# Designing a minibinder for a Lactobacillaceae ADP ribosyltransferase domain-containing protein

Target: MRLNIWDNDLQEKVHNLDSALSKMPIYDGKEPLQRDLFFMDYEKMDKFIKELSKGRFFVDKAYLSASKDHYGEGTEQVHMIIKHCKSARDVSKYNYNEQEVIFPRNTKFRIVKTYEQNGIMTVVMLEE

Starting binder: SLKEITERLIDEASKQKTKEGIQAKVIQHQKALKRNGIDSETGDRMAKQFGAAVRKKRKERRAQ

In silico complex, binder last:
């Protein structure tokens, strides 16, 4: 979820989402969470990866939606692996996607490893 | 047409046994998007849709 929060309607929706997420159970599973990203434009992807790696940290100002499984199945261009999850909320009880876990806004991640295999850039990161 | 090429590539990718094989079909799809003048933001969205369609087809085959 991406937020351009400059009007009252969006601010109210964000507040409601923050409140709802705070009531959901913390994801405490042992398996890393995963997020797959898709790009046609590899220059855009390379710029994203360079910016991500530049500061050793990534702060997602929006809600990061992740999954317990590898839903891209090799069709993605970027595969994020997220370990040491502290604040993610398991929302599977409340939607049809039984694998979905959502991080609150402004969650900070440390980038610990990046590598490429067969056109897929893998980014390993830890929740700070 | 782009639609026909895309549907063919989805089917072919869904049958691949390796990640390398799947990626080869993804690259062919990306080339088809570029040849058809698809802009970057639309293309990224179509790439996501392609992946979702491949996953759906693979799931259907596993259920059979």
């Amino acid at each position: 979820m991406r937020l351009n929060i400059w009007d009252n309607d969006l601010q109210e929706k964000v507040h409601n989402l923050d409140s709802a997420l705070s009531k959901m159970p913390i994801y405490d599973g042992k398996e890393p969470l995963q997020r797959d990203l898709f790009f046609m434009d590899y220059e855009k992807m390379d710029k994203f990866i360079k910016e991500l790696s530049k500061g050793r940290f990534f702060v997602d100002k929006a809600y990061l939606s992740a999954s317990k499984d590898h839903y891209g199945e090799g069709t993605e261009q970027v595969h994020m692996i997220i370990k040491h999850c502290k604040s993610a909320r398991d929302v599977s009880k409340y939607n049809y996607n039984e694998q979905e876990v959502i991080f609150p806004r402004n969650t900070k991640f440390r980038i610990v490893k990046t590598y490429e295999q067969n056109g897929i850039m893998t980014v390993v990161m830890l929740e700070e | 047409s782009l639609k026909e090429i895309t549907e063919r590539l989805i089917d072919e990718a869904s049958k691949q046994k390796t990640k390398e094989g799947i990626q080869a079909k993804v690259i062919q799809h990306q080339k088809a998007l570029k040849r058809n003048g698809i802009d970057s933001e639309t293309g990224d969205r179509m790439a996501k849709q392609f992946g979702a369609a491949v996953r759906k087809k693979r799931k259907e085959r596993r259920a059979q």

All structures and binding changes here are computed predictions, not experimental observations.

## Round 1

What do K19Y in the binder's helix 2 and I38L in a binder loop do to the starting baseline?

Result: Predicted binding is far weaker. Binder Lys19 and Ile38 only graze target His70 and Met40, yet the variant cannot be placed reliably. Such faint contacts do not explain the loss.

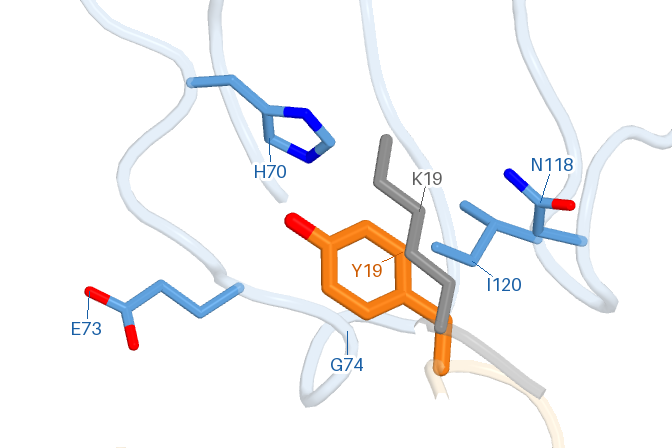
K19Y near target His70, Glu73 and Gly74, with the old side chain gray, the new one orange and target residues blue. The close-ups each come from a single predicted structure, whose polar contacts are dashed; the discussion ignores those that don't recur across predictions.

## Round 2

How does the binder fare with K19P, L33Q and A47K?

Result: The set is predicted to destabilize the complex greatly, leaving no dependable pose. Glutamine replaces binder Leu33's hydrophobic contact with target Met40, while binder Lys47 may crowd target Phe38. Proline could also distort helix 2.

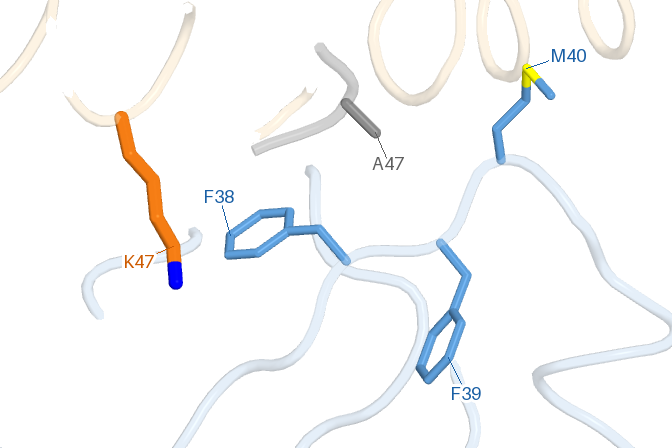
A47K, overlaid on the baseline pose, near target Phe38, Phe39 and Met40.

## Round 3

What follows from V26Q with D44E?

Result: The pair is computed to be very unfavorable, and its placement is uncertain. In the baseline, binder Val26 rests against target Thr75. Binder Asp44 touches target Phe39, hydrogen-bonds to the Met40 backbone and forms a salt bridge with Lys44. Glutamate keeps the charge but may be too long for that arrangement.

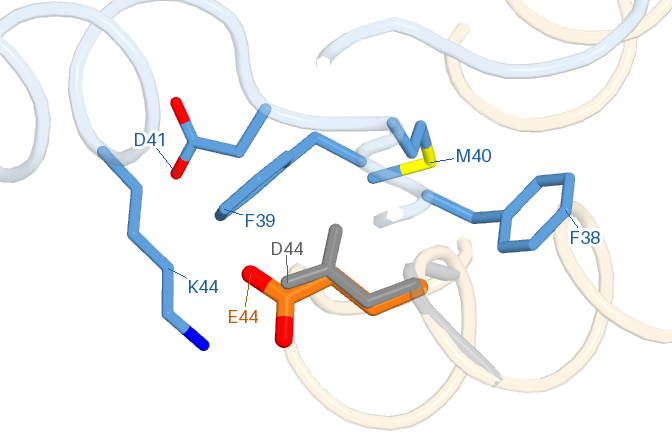
D44E, overlaid on the baseline pose, near target Phe39, Met40 and Lys44.

## Round 4

What is the effect of E20R, K48R and G51Y?

Result: The modelled interaction gets much weaker, with no trustworthy pose. Binder Glu20 and Lys48 originally contact target Asn118 and Phe38, respectively. Binder Gly51 lies close to target Phe38 and Thr75, where a tyrosine ring may not fit.

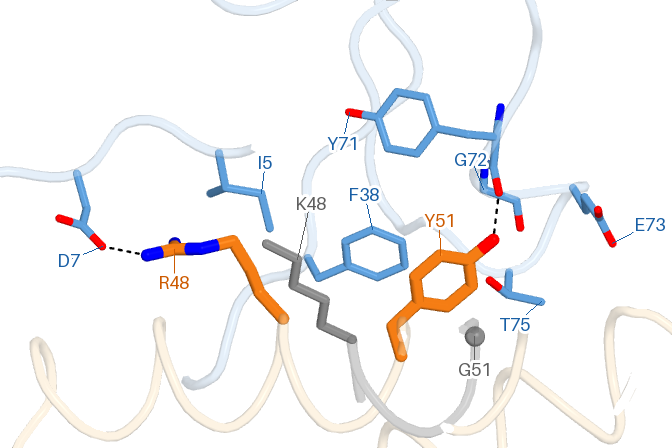
G51Y and K48R near target Phe38, Tyr71 and Thr75.

## Round 5

How do Q23R, G51A and R55H compare with the baseline?

Result: Predicted binding is essentially unchanged. Binder Arg23 keeps a hydrogen bond to the target's Glu76 backbone and trades the one to Gly74 for one to Gly119. Binder Ala51 adds a methyl group against target Phe38 and Thr75. Binder His55 retains contact with target Tyr71 but replaces arginine's salt bridges to Asp69 and Glu73 with a hydrogen bond to Glu73. Gains and losses may cancel, and the baseline stays.

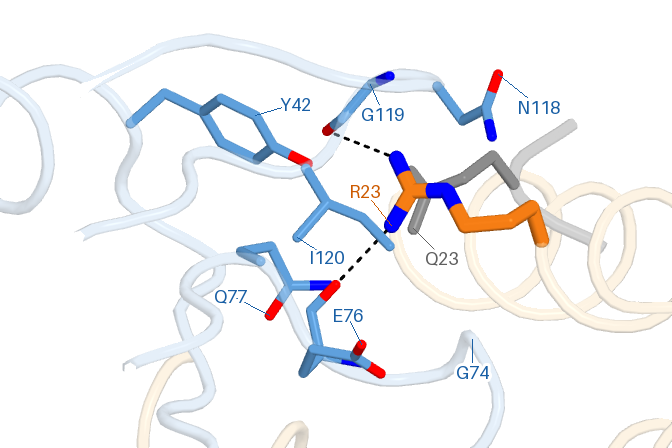
Q23R near target Gly74, Glu76, Gly119 and Ile120.

## Round 6

What happens with G43I, D44M and K48W, all in helix 3?

Result: These substitutions are predicted to destabilize the complex severely. Binder Trp48 contacts target Phe38, Phe39 and Met40, but Ile43 finds no lasting partner. Binder Met44 lies against target Asp41, Tyr42 and Met45, without aspartate's salt bridge or hydrogen bond. The pose shifts, and binder Gln23 loses its bonds to the target backbone. New hydrophobic contacts apparently cannot repay the lost polar ones.

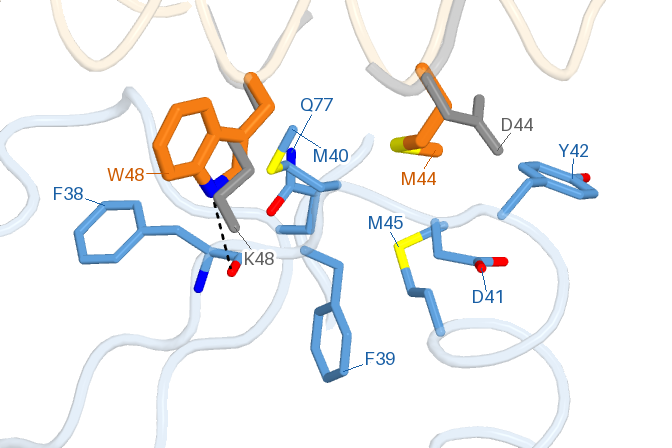
D44M and K48W near target Phe38, Met40 and Tyr42, with the old binder overlaid on the new pose.

## Round 7

Where do Q23E, S40G and R55L leave the design?

Result: Predicted binding is much weaker, and no pose is convincing. Charged glutamate cannot donate side-chain hydrogen bonds as binder Gln23 can. Glycine removes binder Ser40's hydrogen bond to target Asp41, and leucine offers no polar partner for target Asp69 and Glu73. Any of these could contribute.

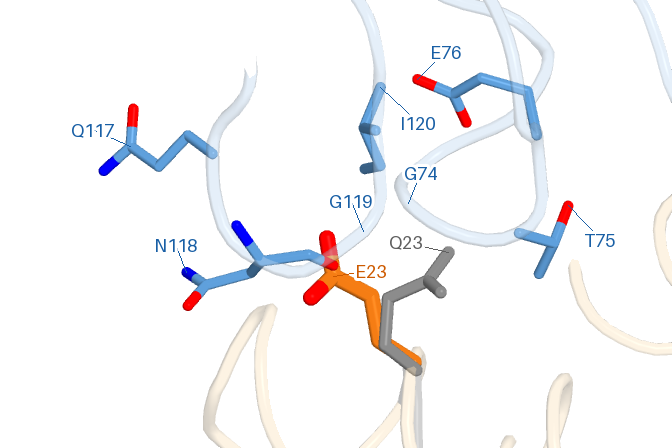
Q23E, overlaid on the baseline pose, near target Gly74, Glu76 and Ile120.

## Round 8

What comes of L33F, K34L and D44S?

Result: The combination is computed to be highly unfavorable, with no reliable placement. Both binder side chains that flank target Met40 from helix 2 change shape. Serine also cannot reproduce binder Asp44's salt bridge with target Lys44.

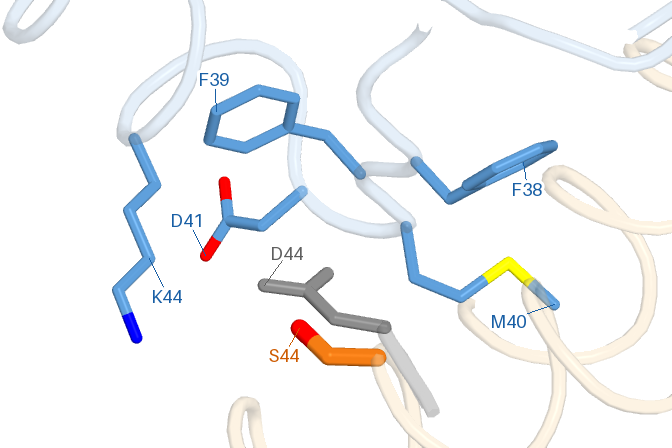
D44S near target Phe39, Met40 and Lys44.

## Round 9

How does the complex respond to I38V and K48A?

Result: The pair is predicted to stabilize the complex and becomes the baseline. Binder Val38 still just brushes target Met40, and binder Ala48 keeps the contact with target Phe38. Binder Lys19 gains contacts with target Gly72 and Glu73, while binder Gln23 moves its hydrogen bonding to the target's Asn118 backbone. A small side chain may seat better against the Phe38 ring, though neither substitution is tested alone.

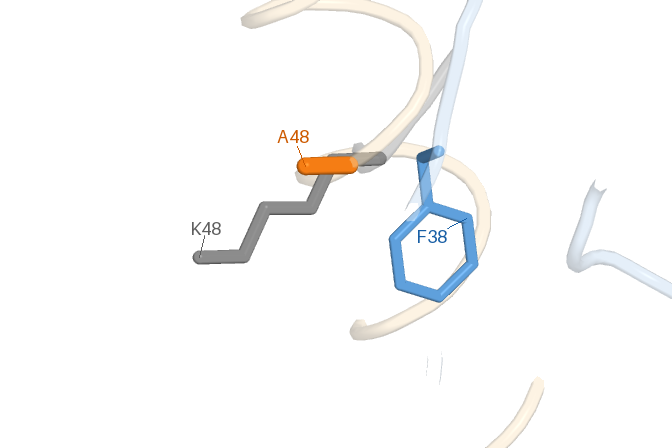
K48A beside target Phe38.

## Round 10

What do L33I, A48R and R58D do to this baseline?

Result: The modelled interaction gets far weaker, and the pose is unresolved. Isoleucine reshapes the contact with target Met40, and arginine returns a long, charged chain beside target Phe38. Aspartate reverses binder Arg58's charge, plausibly turning a salt bridge with target Glu73 into repulsion.

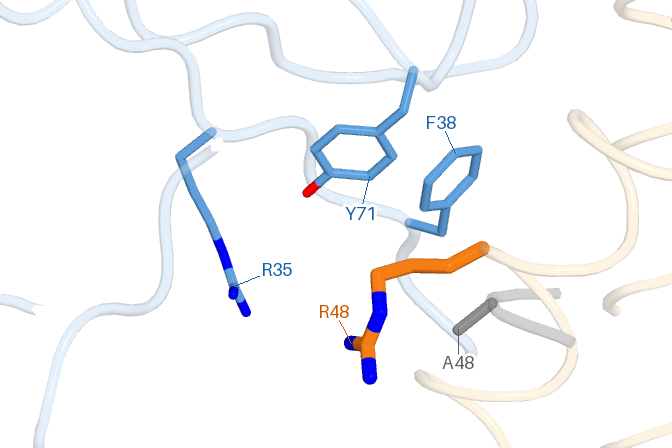
A48R near target Arg35, Phe38 and Tyr71.

## Round 11

What is the outcome of Q23I with V54A?

Result: Predicted binding is far weaker, without a credible pose. Isoleucine cannot make binder Gln23's hydrogen bond to target Asn118, and alanine trims binder Val54's contact with target Thr75. Either loss might loosen this edge of the interface.

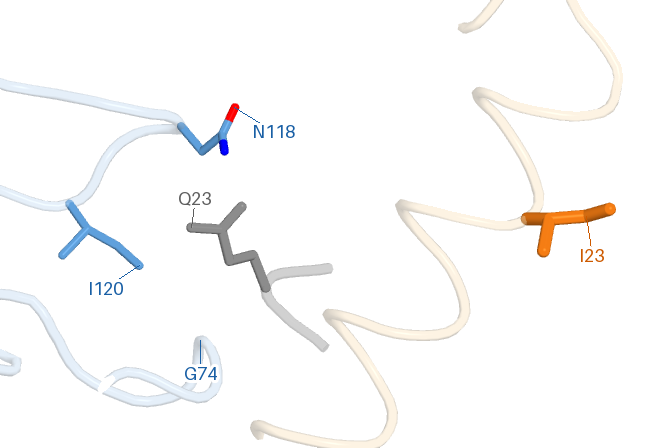
Q23I, overlaid on the baseline pose, near target Gly74, Asn118 and Ile120.

## Round 12

How do V26P, D39M and A47P affect the design?

Result: They are predicted to destabilize the complex greatly, leaving its arrangement uncertain. Binder Asp39 hardly reaches target Met40, so the prolines are likelier causes. Lacking a backbone NH, they could disrupt both helices that face the target.

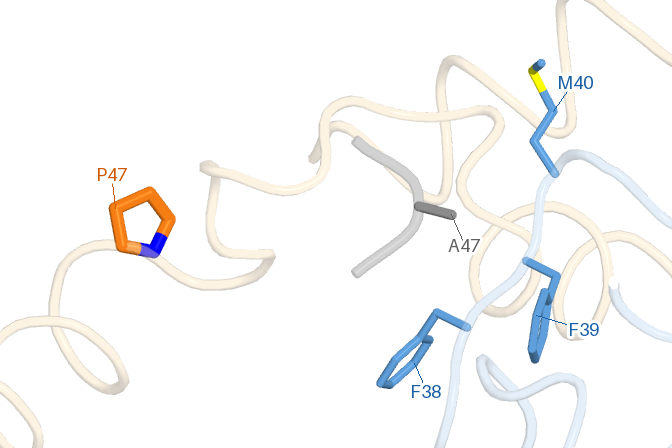
A47P, overlaid on the baseline pose, near target Phe38, Phe39 and Met40.

## Round 13

What results from K34N, D39Q and A48Y?

Result: The set is computed to be strongly unfavorable. Binder Asn34 largely gives up lysine's contact with target Met40, and binder Gln39 remains peripheral. Binder Tyr48 still touches target Phe38, but its bulk may displace helix 3. Consistent with that, binder Arg55 loses its bonds to target Asp69 and His70 and instead reaches Gly72 and Thr75.

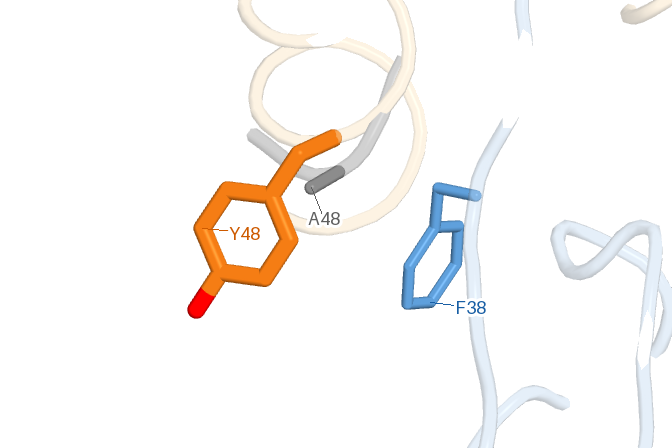
A48Y beside target Phe38.

## Round 14

How does the binder fare with S40N, V54Y and R62Q?

Result: The modelled interaction gets much weaker, and the binder cannot be positioned with confidence. Asparagine alters binder Ser40's fit against target Asp41, tyrosine may crowd target Thr75, and glutamine removes binder Arg62's salt bridge with target Glu73.

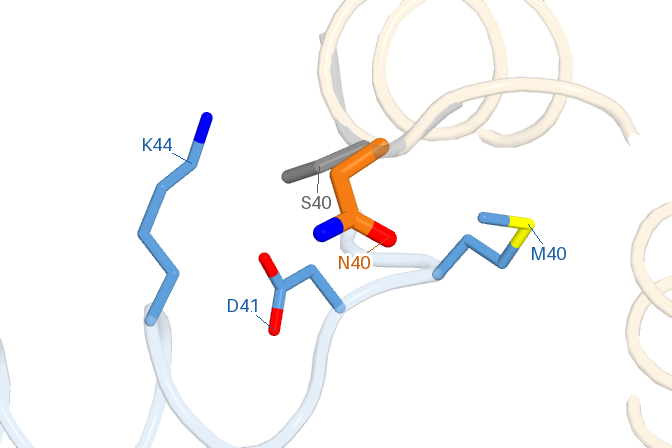
S40N, overlaid on the baseline pose, near target Met40, Asp41 and Lys44.

## Round 15

What changes with Q23S and V38I?

Result: Predicted binding is weaker. Binder Ser23 scarcely reaches target Gly74, Asn118 and Ile120, losing glutamine's packing and hydrogen bond. Binder Lys59 also loses its salt bridge with target Asp69. Restoring binder Ile38 changes little locally, so the shorter side chain at position 23 is the likelier cause.

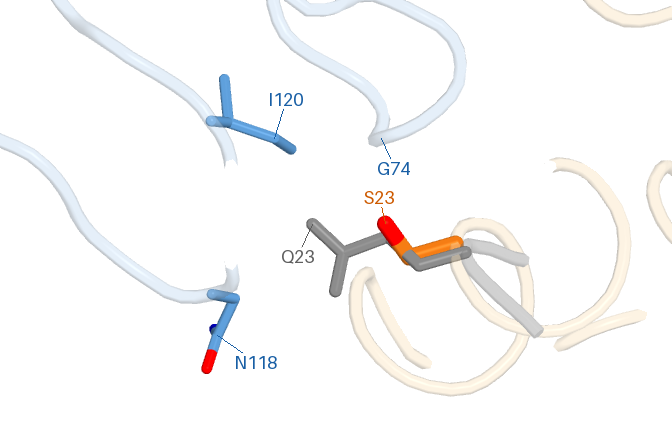
Q23S near target Gly74, Asn118 and Ile120.

## Round 16

What is the effect of D44Q with R58K?

Result: The pair is computed to be very unfavorable and yields no dependable pose. Glutamine lacks the charge that pairs binder Asp44 with target Lys44. Lysine keeps binder Arg58's charge but may engage target Glu73 less well.

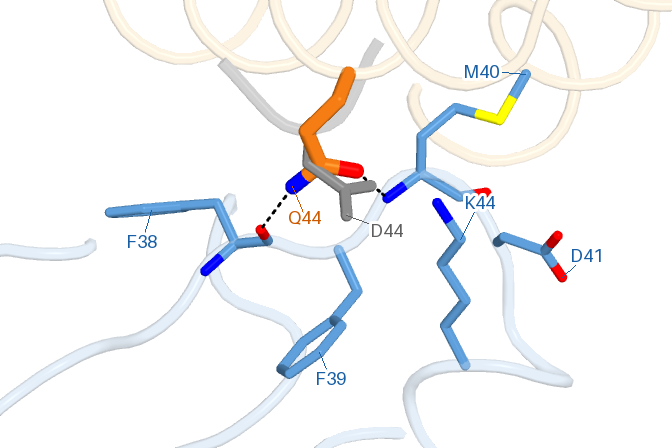
D44Q near target Met40, Asp41 and Lys44.

## Round 17

What follows from A47T, G51A and R55H?

Result: The modelled interaction gets stronger, and this variant becomes the baseline. Binder Thr47 and Ala51 both settle against target Phe38, which their predecessors only skim, and binder Val26 joins them. Binder His55 replaces arginine's salt bridges with hydrogen bonds to target Asp69 and Glu73, while staying against Tyr71.

A closer fit around Phe38 may explain the gain. G51A and R55H also appear in round 5, but with a different partner substitution and baseline, so A47T cannot take sole credit.

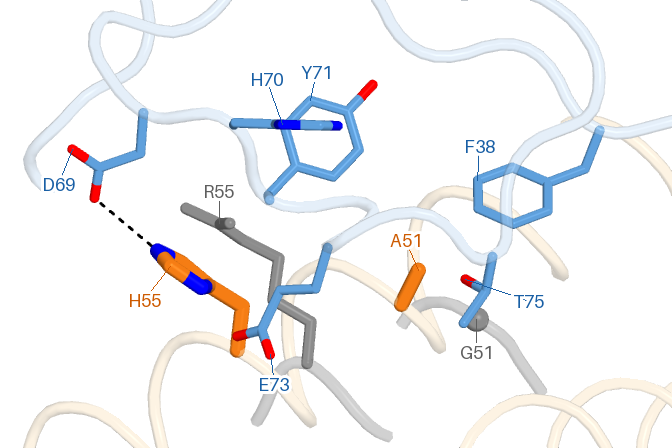
R55H and G51A near target Phe38, Asp69, Tyr71 and Glu73.

## Round 18

How do Q30W, G43F and R58N compare with this baseline?

Result: They are predicted to destabilize the complex severely, and no reliable pose emerges. Large rings replace binder Gln30 and Gly43, both near target Met40, and may overfill that space. Asparagine also removes binder Arg58's salt bridge with target Glu73.

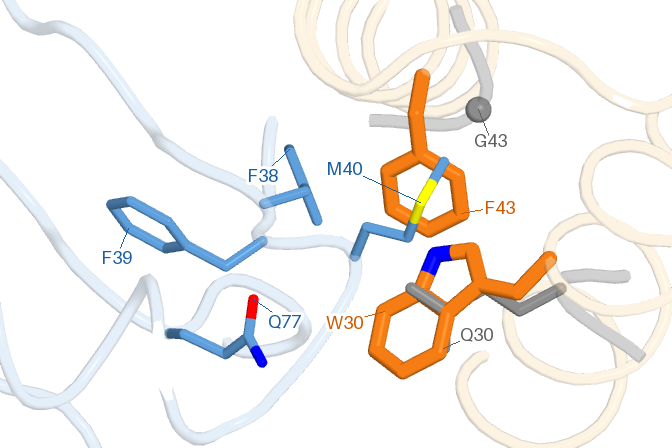
G43F and Q30W near target Phe38, Phe39 and Met40.

## What the predictions favor

The best design comes from round 17 and carries I38V, A47T, K48A, G51A and R55H. Its predicted binding is far stronger than the starting binder's, with a confidently modelled interface.

Final binder: SLKEITERLIDEASKQKTKEGIQAKVIQHQKALKRNGVDSETGDRMTAQFAAAVHKKRKERRAQ

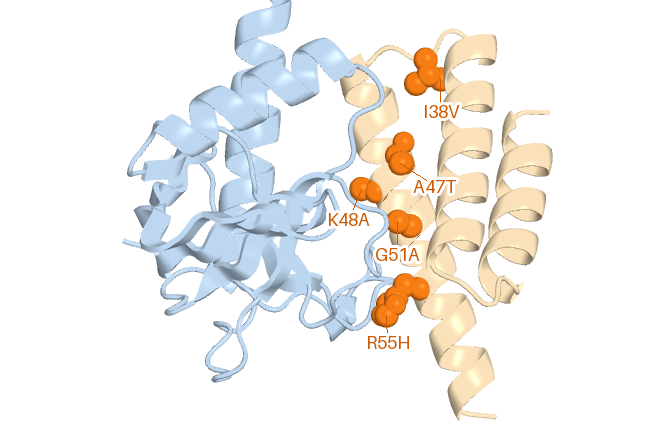
The final complex, with the target pale blue, the binder pale orange and side chains that differ from the start as orange spheres.

Because substitutions always come in groups, preferences at single positions are inferences. Around target Phe38, the predictions favor compact side chains: binder Val26, Thr47, Ala48 and Ala51. Target Met40 is met by binder Gln30, Leu33 and Lys34, while binder Ile22 and Gln23 cover target Thr75.

The polar contacts appear to need both suitable chemistry and reach. Binder Asp44 links the target's Met40 backbone and Lys44, and every variant replacing it has much weaker predicted binding. Target Asp69 and Glu73 suit hydrogen-bond donors and positive charges, supplied by binder His55, Arg58 and Lys59.

The predictions argue against bulky side chains at binder positions 43, 47, 48 and 51, against prolines in the contacting helices, and against giving up Asp44 or Arg58.